# Fitting a nanobody to a Deinococcus E2/UBC family protein

The surface this nanobody covers is made of two helical stretches and nearby loops on an E2/UBC family protein from Deinococcus. All structures and binding outcomes here are computer predictions, not measurements.

Target sequence: MTAVTSPVDLECVALDAAFPGASTRSLGDGSVLITLPQVALPDGWNQSVTAVYFTAPVNYPLANPDCFWADPALRLSGGALPANTNLTPLPDPGGLSTEPHLWFSWHVHSWTPGRDTLLSYARVIERRFQERR

Starting nanobody: QVQLVESGGGLVQAGGSLRLSCAASGSIVSTYVMGWYRQAPGKQRELVAVITSTGKIGYADSVEGRSTISSDNAKNTVYLQLSSLKPEDTAVYYCNAFRRRRGGGFLWEEYWGQGTQVTVSS

Predicted starting complex, target first:
Amino acid sequence: MTAVTSPVDLECVALDAAFPGASTRSLGDGSVLITLPQVALPDGWNQSVTAVYFTAPVNYPLANPDCFWADPALRLSGGALPANTNLTPLPDPGGLSTEPHLWFSWHVHSWTPGRDTLLSYARVIERRFQERR
Amino acid sequence: QVQLVESGGGLVQAGGSLRLSCAASGSIVSTYVMGWYRQAPGKQRELVAVITSTGKIGYADSVEGRSTISSDNAKNTVYLQLSSLKPEDTAVYYCNAFRRRRGGGFLWEEYWGQGTQVTVSS
């Protein structure tokens, strides 16, 4: 029996079932970093998997996650940077690499607290990867 | 298309117990992540308990020690046993099921039930 003390940690149980290895780490500003270590990528990318990182904001679920990071070397299969990306450091990396990661400016169209979850956001990320641009 | 139907709600006095059931059409309980959510009037819907297809279980802090989620694959049903009920447990309780679509790669299946009302009187 695992005791779960926050909405983010409870949702990570469900998230781990969908994205094996999903984990959370509390950050210094009160937000939570979610790590998905092995997100599958469709054809059109230079890798078959990438790690993905995003934050649950302090007032989650009233405030939604927004934007995410992937592996530093992730590119389109021809070597181009994807649209609306930049190389920026992870927030509060702790033991993670301090090298800039591929940050995606990708916004949630609509967010309904309680209906939309960390899994909902992870599916938004997967749909971004289907757009090979 | 999968349907989820919740039952077992009702009016109960504080300190009492209820067993909520979520019956699913088709044999889905063993392959889906099953969850119970609740929504009290004027509040956000919140995840209460989850059971994964591999049997991993989690509970919200608000019901930890007072709830048990379980599944019966033969009946294609997930249960939420609530005990030591408090007035703040008053809510509509919803069943949820999700998984990656078989053979779909990047597609998802997610279903919600209609909800069952739990009312806890003081």
């Amino acid at each position: 029996m695992t005791a779960v003390t926050s909405p983010v940690d409870l949702e990570c149980v469900a998230l781990d079932a969908a994205f094996p290895g999903a984990s959370t780490r509390s950050l210094g500003d009160g937000s939570v970093l979610i790590t998905l270590p092995q997100v599958a990528l469709p054809d059109g990318w230079n890798q078959s998997v990438t790690a993905v990182y995003f934050t649950a904001p302090v007032n989650y679920p009233l405030a939604n996650p927004d934007c995410f990071w992937a592996d530093p070397a992730l590119r389109l299969s021809g070597g181009a940077l994807p649209a609306n990306t930049n190389l920026t450091p992870l927030p509060d990396p702790g033991g993670l690499s301090t090298e800039p990661h591929l940050w995606f400016s990708w916004h949630v169209h609509s967010w309904t607290p309680g209906r939309d979850t960390l899994l909902s956001y992870a599916r938004v990320i997967e749909r971004r990867f289907q757009e090979r641009r | 298309q999968v349907q989820l139907v919740e039952s077992g709600g009702g009016l109960v006095q504080a300190g009492g117990s209820l067993r909520l059931s979520c019956a699913a059409s088709g044999s889905i309980v063993s392959t889906y992540v099953m969850g119970w959510y609740r929504q009290a009037p004027g509040k956000q819907r919140e995840l209460v308990a989850v059971i994964t297809s591999t049997g991993k279980i989690g509970y919200a802090d608000s019901v930890e020690g007072r709830s048990t989620i379980s599944s019966d694959n033969a009946k294609n049903t997930v249960y939420l046993q609530l005990s030591s009920l408090k007035p703040e447990d008053t809510a509509v309780y919803y069943c949820n099921a999700f998984r990656r679509r078989r053979g779909g790669g990047f597609l998802w299946e997610e279903y919600w039930g209609q909800g069952t009302q739990v009312t806890v009187s003081s």

Residues are numbered sequentially along each chain, not by an antibody scheme. Every substitution is in the nanobody and is made on the current lead, initially the starting design.

## Trial 1

What follows from T to Y at position 52, R to P at 100 and F to Y at 106?

Result: The variant is a far poorer predicted binder, with no reliable pose. In the lead, CDR2's T52 rests on target V13 and A17, while CDR3's R100 hydrogen-bonds to the target's A18 backbone and pairs with E126. Proline can do neither, though the blame cannot be apportioned.

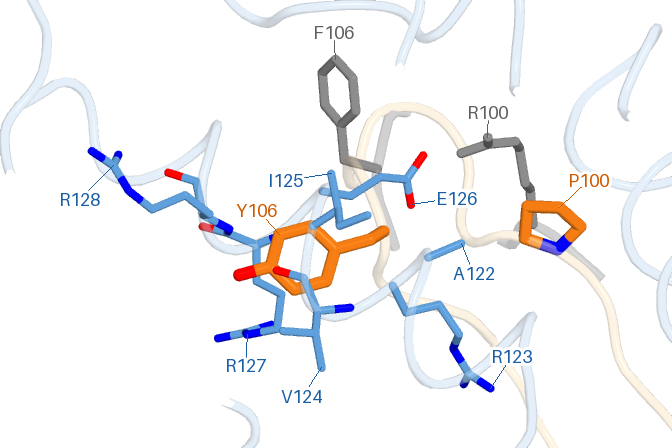
F to Y at 106 and R to P at 100, overlaid on the earlier pose near target R123, E126 and R127, with old side chains gray, new ones orange and target residues blue. These views use one predicted model apiece and draw its polar contacts as dashes; the text goes by what most predictions agree on, which may be fewer bonds.

## Trial 2

What about T to W at position 52, R to L at 100 and F to Y at 106?

Result: Binding is predicted to be greatly impaired, and the pose is uncertain. Leucine cannot form R100's salt bridge, and tryptophan may crowd target V13 and A17.

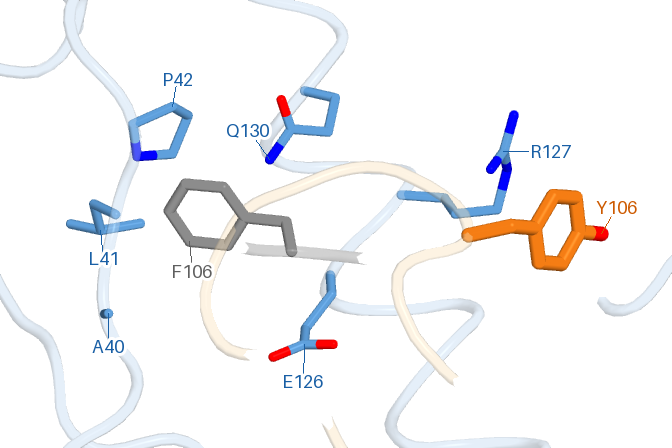
F to Y at 106, overlaid on the earlier pose near target A40, L41, P42 and Q130.

## Trial 3

How does F to T at position 106 fare alone?

Result: It is expected to hurt. F106, in CDR3, lies against target A40, L41, P42 and Q130, whereas threonine packs only on E126. The shorter side chain probably cannot cover that patch.

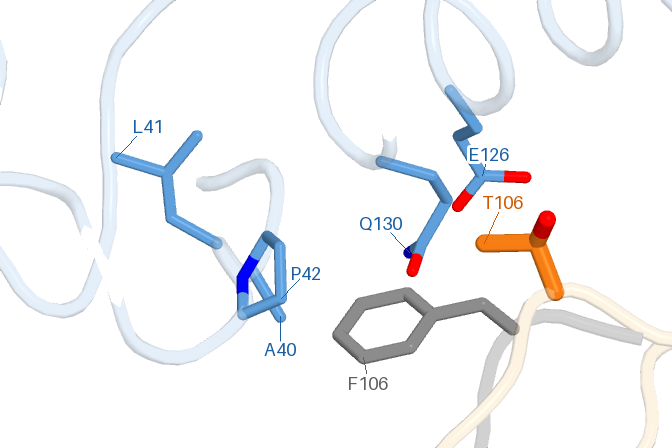
F to T at 106, with target A40, L41, P42, E126 and Q130.

## Trial 4

What comes of G to Y at position 58, F to L at 98 and F to L at 106?

Result: The set is computed to be highly unfavorable, leaving no dependable pose. CDR2's G58 grazes target V4, L10 and V13, where a ring may not fit. CDR3's F98, which contacts target A14 and L119, shrinks at the same time.

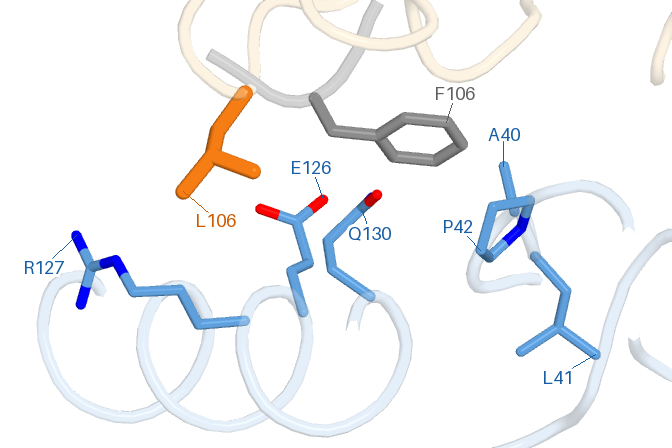
F to L at 106, with target A40, L41, P42 and Q130.

## Trial 5

What is the effect of Y to N at position 32, F to T at 106 and W to L at 108?

Result: The variant is a better predicted binder and becomes the current lead. In CDR1, N32 hydrogen-bonds to the target's A17 backbone, where tyrosine had no lasting contact. CDR3's L108 keeps tryptophan's packing on target A18, L119 and R123, gives up F19, and makes backbone hydrogen bonds to R123 and E126. Framework Y37 also reaches target T117. T106 hardly engages and was unfavorable alone, so the gain probably depends on one or both of its companions.

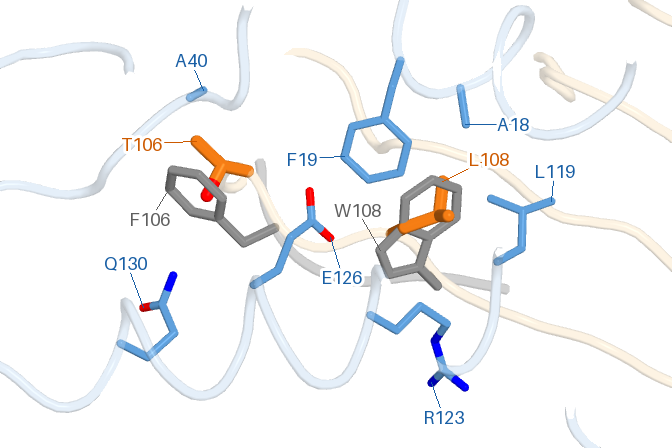
W to L at 108 and F to T at 106, with target A18, L119, R123, E126 and Q130.

## Trial 6

What does L to W at position 108 do?

Result: This reversal is predicted to impair binding severely, and no convincing pose emerges. Leucine is therefore preferred alongside N32 and T106, perhaps because it lets the loop's backbone settle against target R123 and E126. The starting design accommodates tryptophan, so context matters.

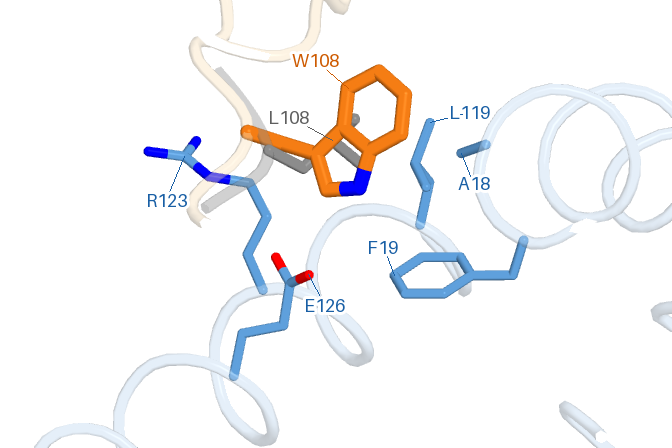
L to W at 108, with target A18, F19, L119, R123 and E126.

## Trial 7

How do F to I at position 98, R to S at 100 and T to A at 106 fare?

Result: The nanobody is predicted to bind much more weakly, without a settled pose. Serine lacks R100's reach and charge for target E126, and branched isoleucine may fit L119 and R123 less well than F98.

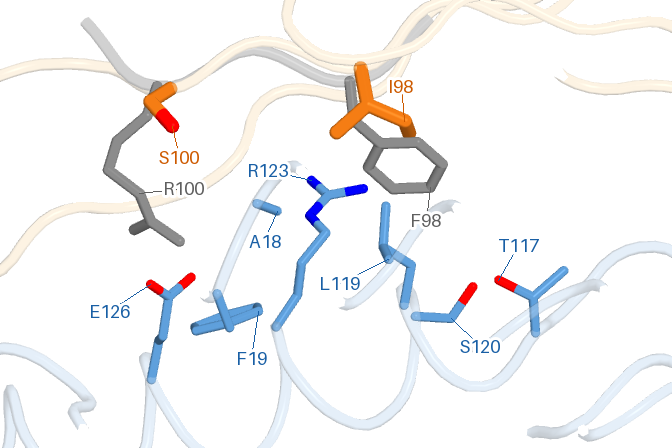
F to I at 98 and R to S at 100, with target A18, L119, R123 and E126.

## Trial 8

What follows from F to D at position 98, G to D at 104 and T to R at 106?

Result: The combination is computed to be favorable and becomes the current lead. D98 still packs on target L119 and now forms a salt bridge with R123. R106 regains target A40, L41 and P42, while D104 only brushes Q130. Nearby, binder L107 gains packing on target R127, and L108 trades its backbone bond to R123 for one to R127. No single substitution can be credited.

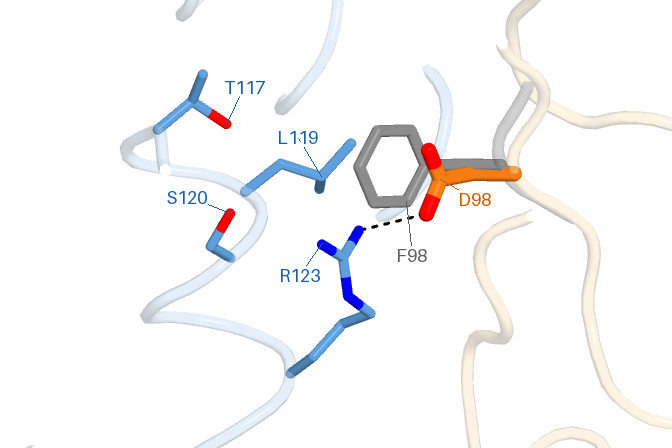
F to D at 98, with target T117, L119, S120 and R123.

## Trial 9

What about N to D at position 32, G to P at 58 and D to E at 98?

Result: These are expected to hurt badly, and the model cannot place the nanobody with confidence. Aspartate may lose N32's bond to the target's A17 backbone, proline restricts CDR2, and glutamate may be too long beside target R123.

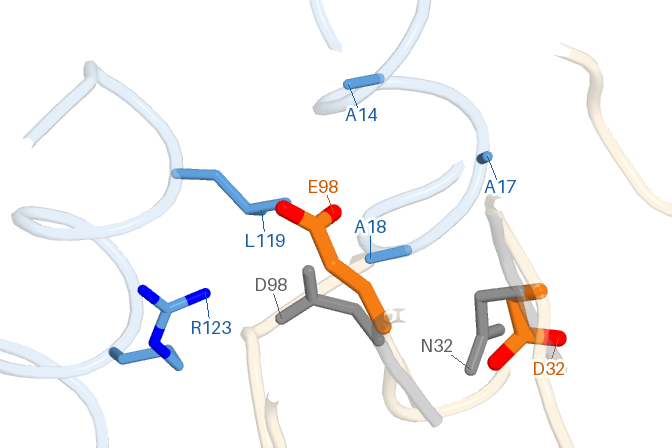
D to E at 98 and N to D at 32, overlaid on the earlier pose near target A17, A18, L119 and R123.

## Trial 10

What is the effect of D to N at position 98?

Result: It is predicted to improve binding, and this variant becomes the current lead. Packing on target L119 remains, while the salt bridge with R123 becomes a hydrogen bond. Binder E110 pairs with that arginine too, so a neutral amide may supply a partner without crowding negative charges together.

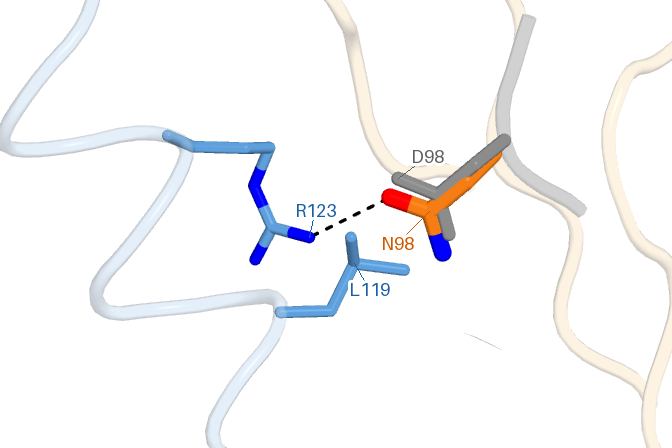
D to N at 98, with target L119 and R123.

## Trial 11

What comes of G to N at position 58, R to Y at 100 and L to F at 107?

Result: The variant is a much poorer predicted binder, with an unresolved pose. Tyrosine removes the charge facing target E126, and phenylalanine may disturb L107's fit against target E126, R127 and Q130. Their separate effects are unknown.

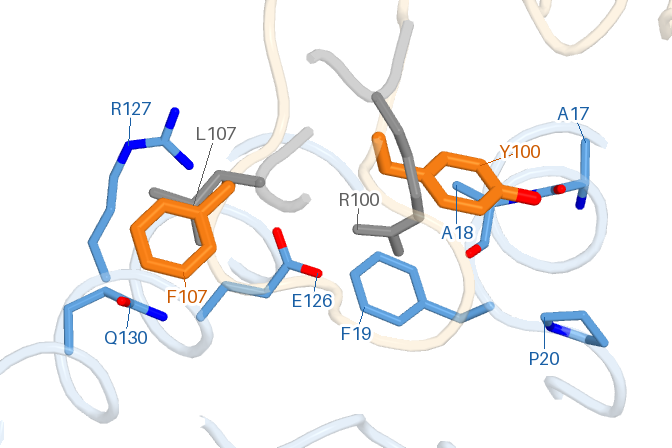
R to Y at 100 and L to F at 107, overlaid on the earlier pose near target A18, E126, R127 and Q130.

## Trial 12

How do N to F at position 98, D to R at 104 and L to W at 108 fare?

Result: They are computed to be strongly unfavorable and yield no trustworthy pose. Phenylalanine cannot make N98's hydrogen bond to target R123, and tryptophan repeats the substitution of trial 6. D104 has no persistent contact to lose.

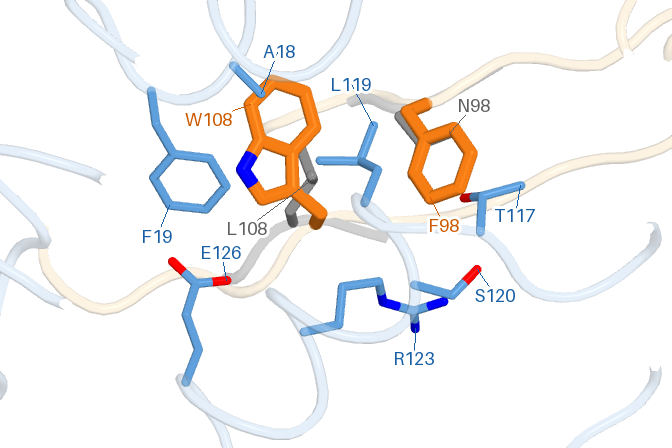
L to W at 108 and N to F at 98, with target A18, L119, R123 and E126.

## Trial 13

What does E to Y at position 110 do?

Result: The design is predicted to bind far more weakly. The CDR3 tyrosine hydrogen-bonds to target T117 and packs on L119, S120 and R123. However, E110's salt bridge with R123 disappears, as does N98's hydrogen bond to it. Satisfying that arginine seems to matter more than added packing.

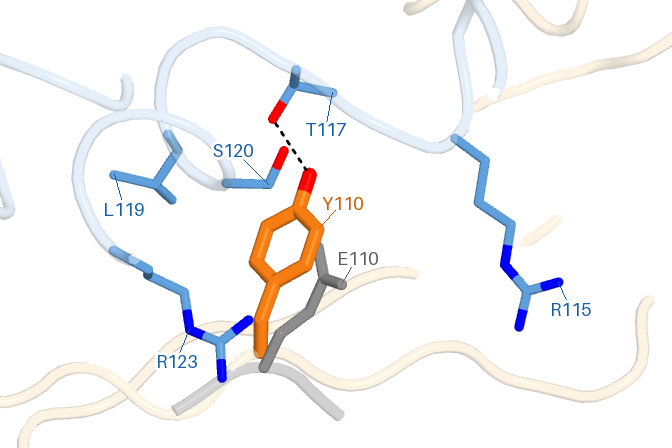
E to Y at 110, with target T117, L119, S120 and R123.

## Trial 14

What follows from N to F at position 98, R to K at 100 and L to W at 108?

Result: Predicted binding is heavily impaired, with no clear pose. Lysine keeps the charge facing target E126, but both aromatics from trial 12 return, so this says little about lysine itself.

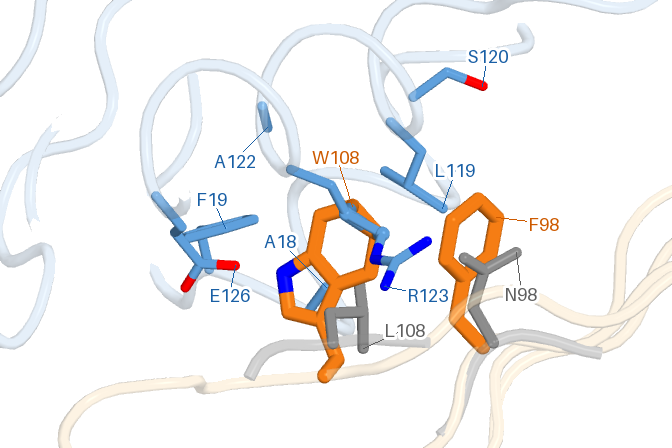
L to W at 108 and N to F at 98, with target A18, L119, R123 and E126.

## Trial 15

What about R to N at position 100, R to K at 101 and L to F at 108?

Result: These are expected to hurt greatly. N100 hydrogen-bonds to the target's A18 backbone and R123 but loses the E126 salt bridge. F108 packs on target R123 and R127, without leucine's backbone bonds or its contacts with A18 and L119. Binder E110 also loses R123, while position 101 has no stable contact either way.

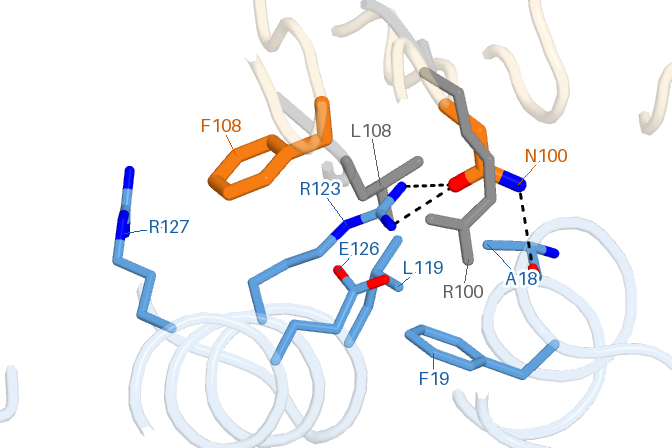
L to F at 108 and R to N at 100, with target A18, L119, R123, E126 and R127.

## The overall best design

The trial 10 design is a far better predicted binder than the start, with a confidently modelled interface. It carries Y to N at position 32, F to N at 98, G to D at 104, F to R at 106 and W to L at 108.

Final nanobody: QVQLVESGGGLVQAGGSLRLSCAASGSIVSTNVMGWYRQAPGKQRELVAVITSTGKIGYADSVEGRSTISSDNAKNTVYLQLSSLKPEDTAVYYCNANRRRRGDGRLLEEYWGQGTQVTVSS

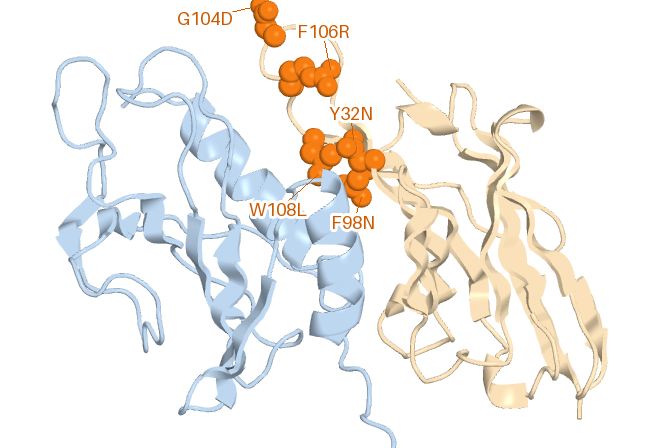
The final complex, with the target pale blue, the binder pale orange and side chains that differ from the start as orange spheres.

## What this target wants

The predictions favor polar CDR3 partners for the target's helical charges: neutral N98 and acidic E110 for R123, and R100 for E126. Every variant replacing R100 fares far worse, though always with other substitutions present. Leucines at binder positions 107 and 108 supply packing, the first on target E126, R127 and Q130, the second on A18, L119 and R123.

Binder V33, L47, V50 and T52 offer modest, mostly nonpolar side chains to the target helix spanning L10 to A17, while framework Y37, Q44, R45 and W112 meet the loop from P113 to T117. The individual value of N32, D104 and R106 remains unproven.

The predictions argue most directly against tryptophan at 108 in the revised loop and against trading E110's charge for tyrosine's bulk. Rings at 52 and replacements for G58 also look risky, but only on the evidence of combined substitutions.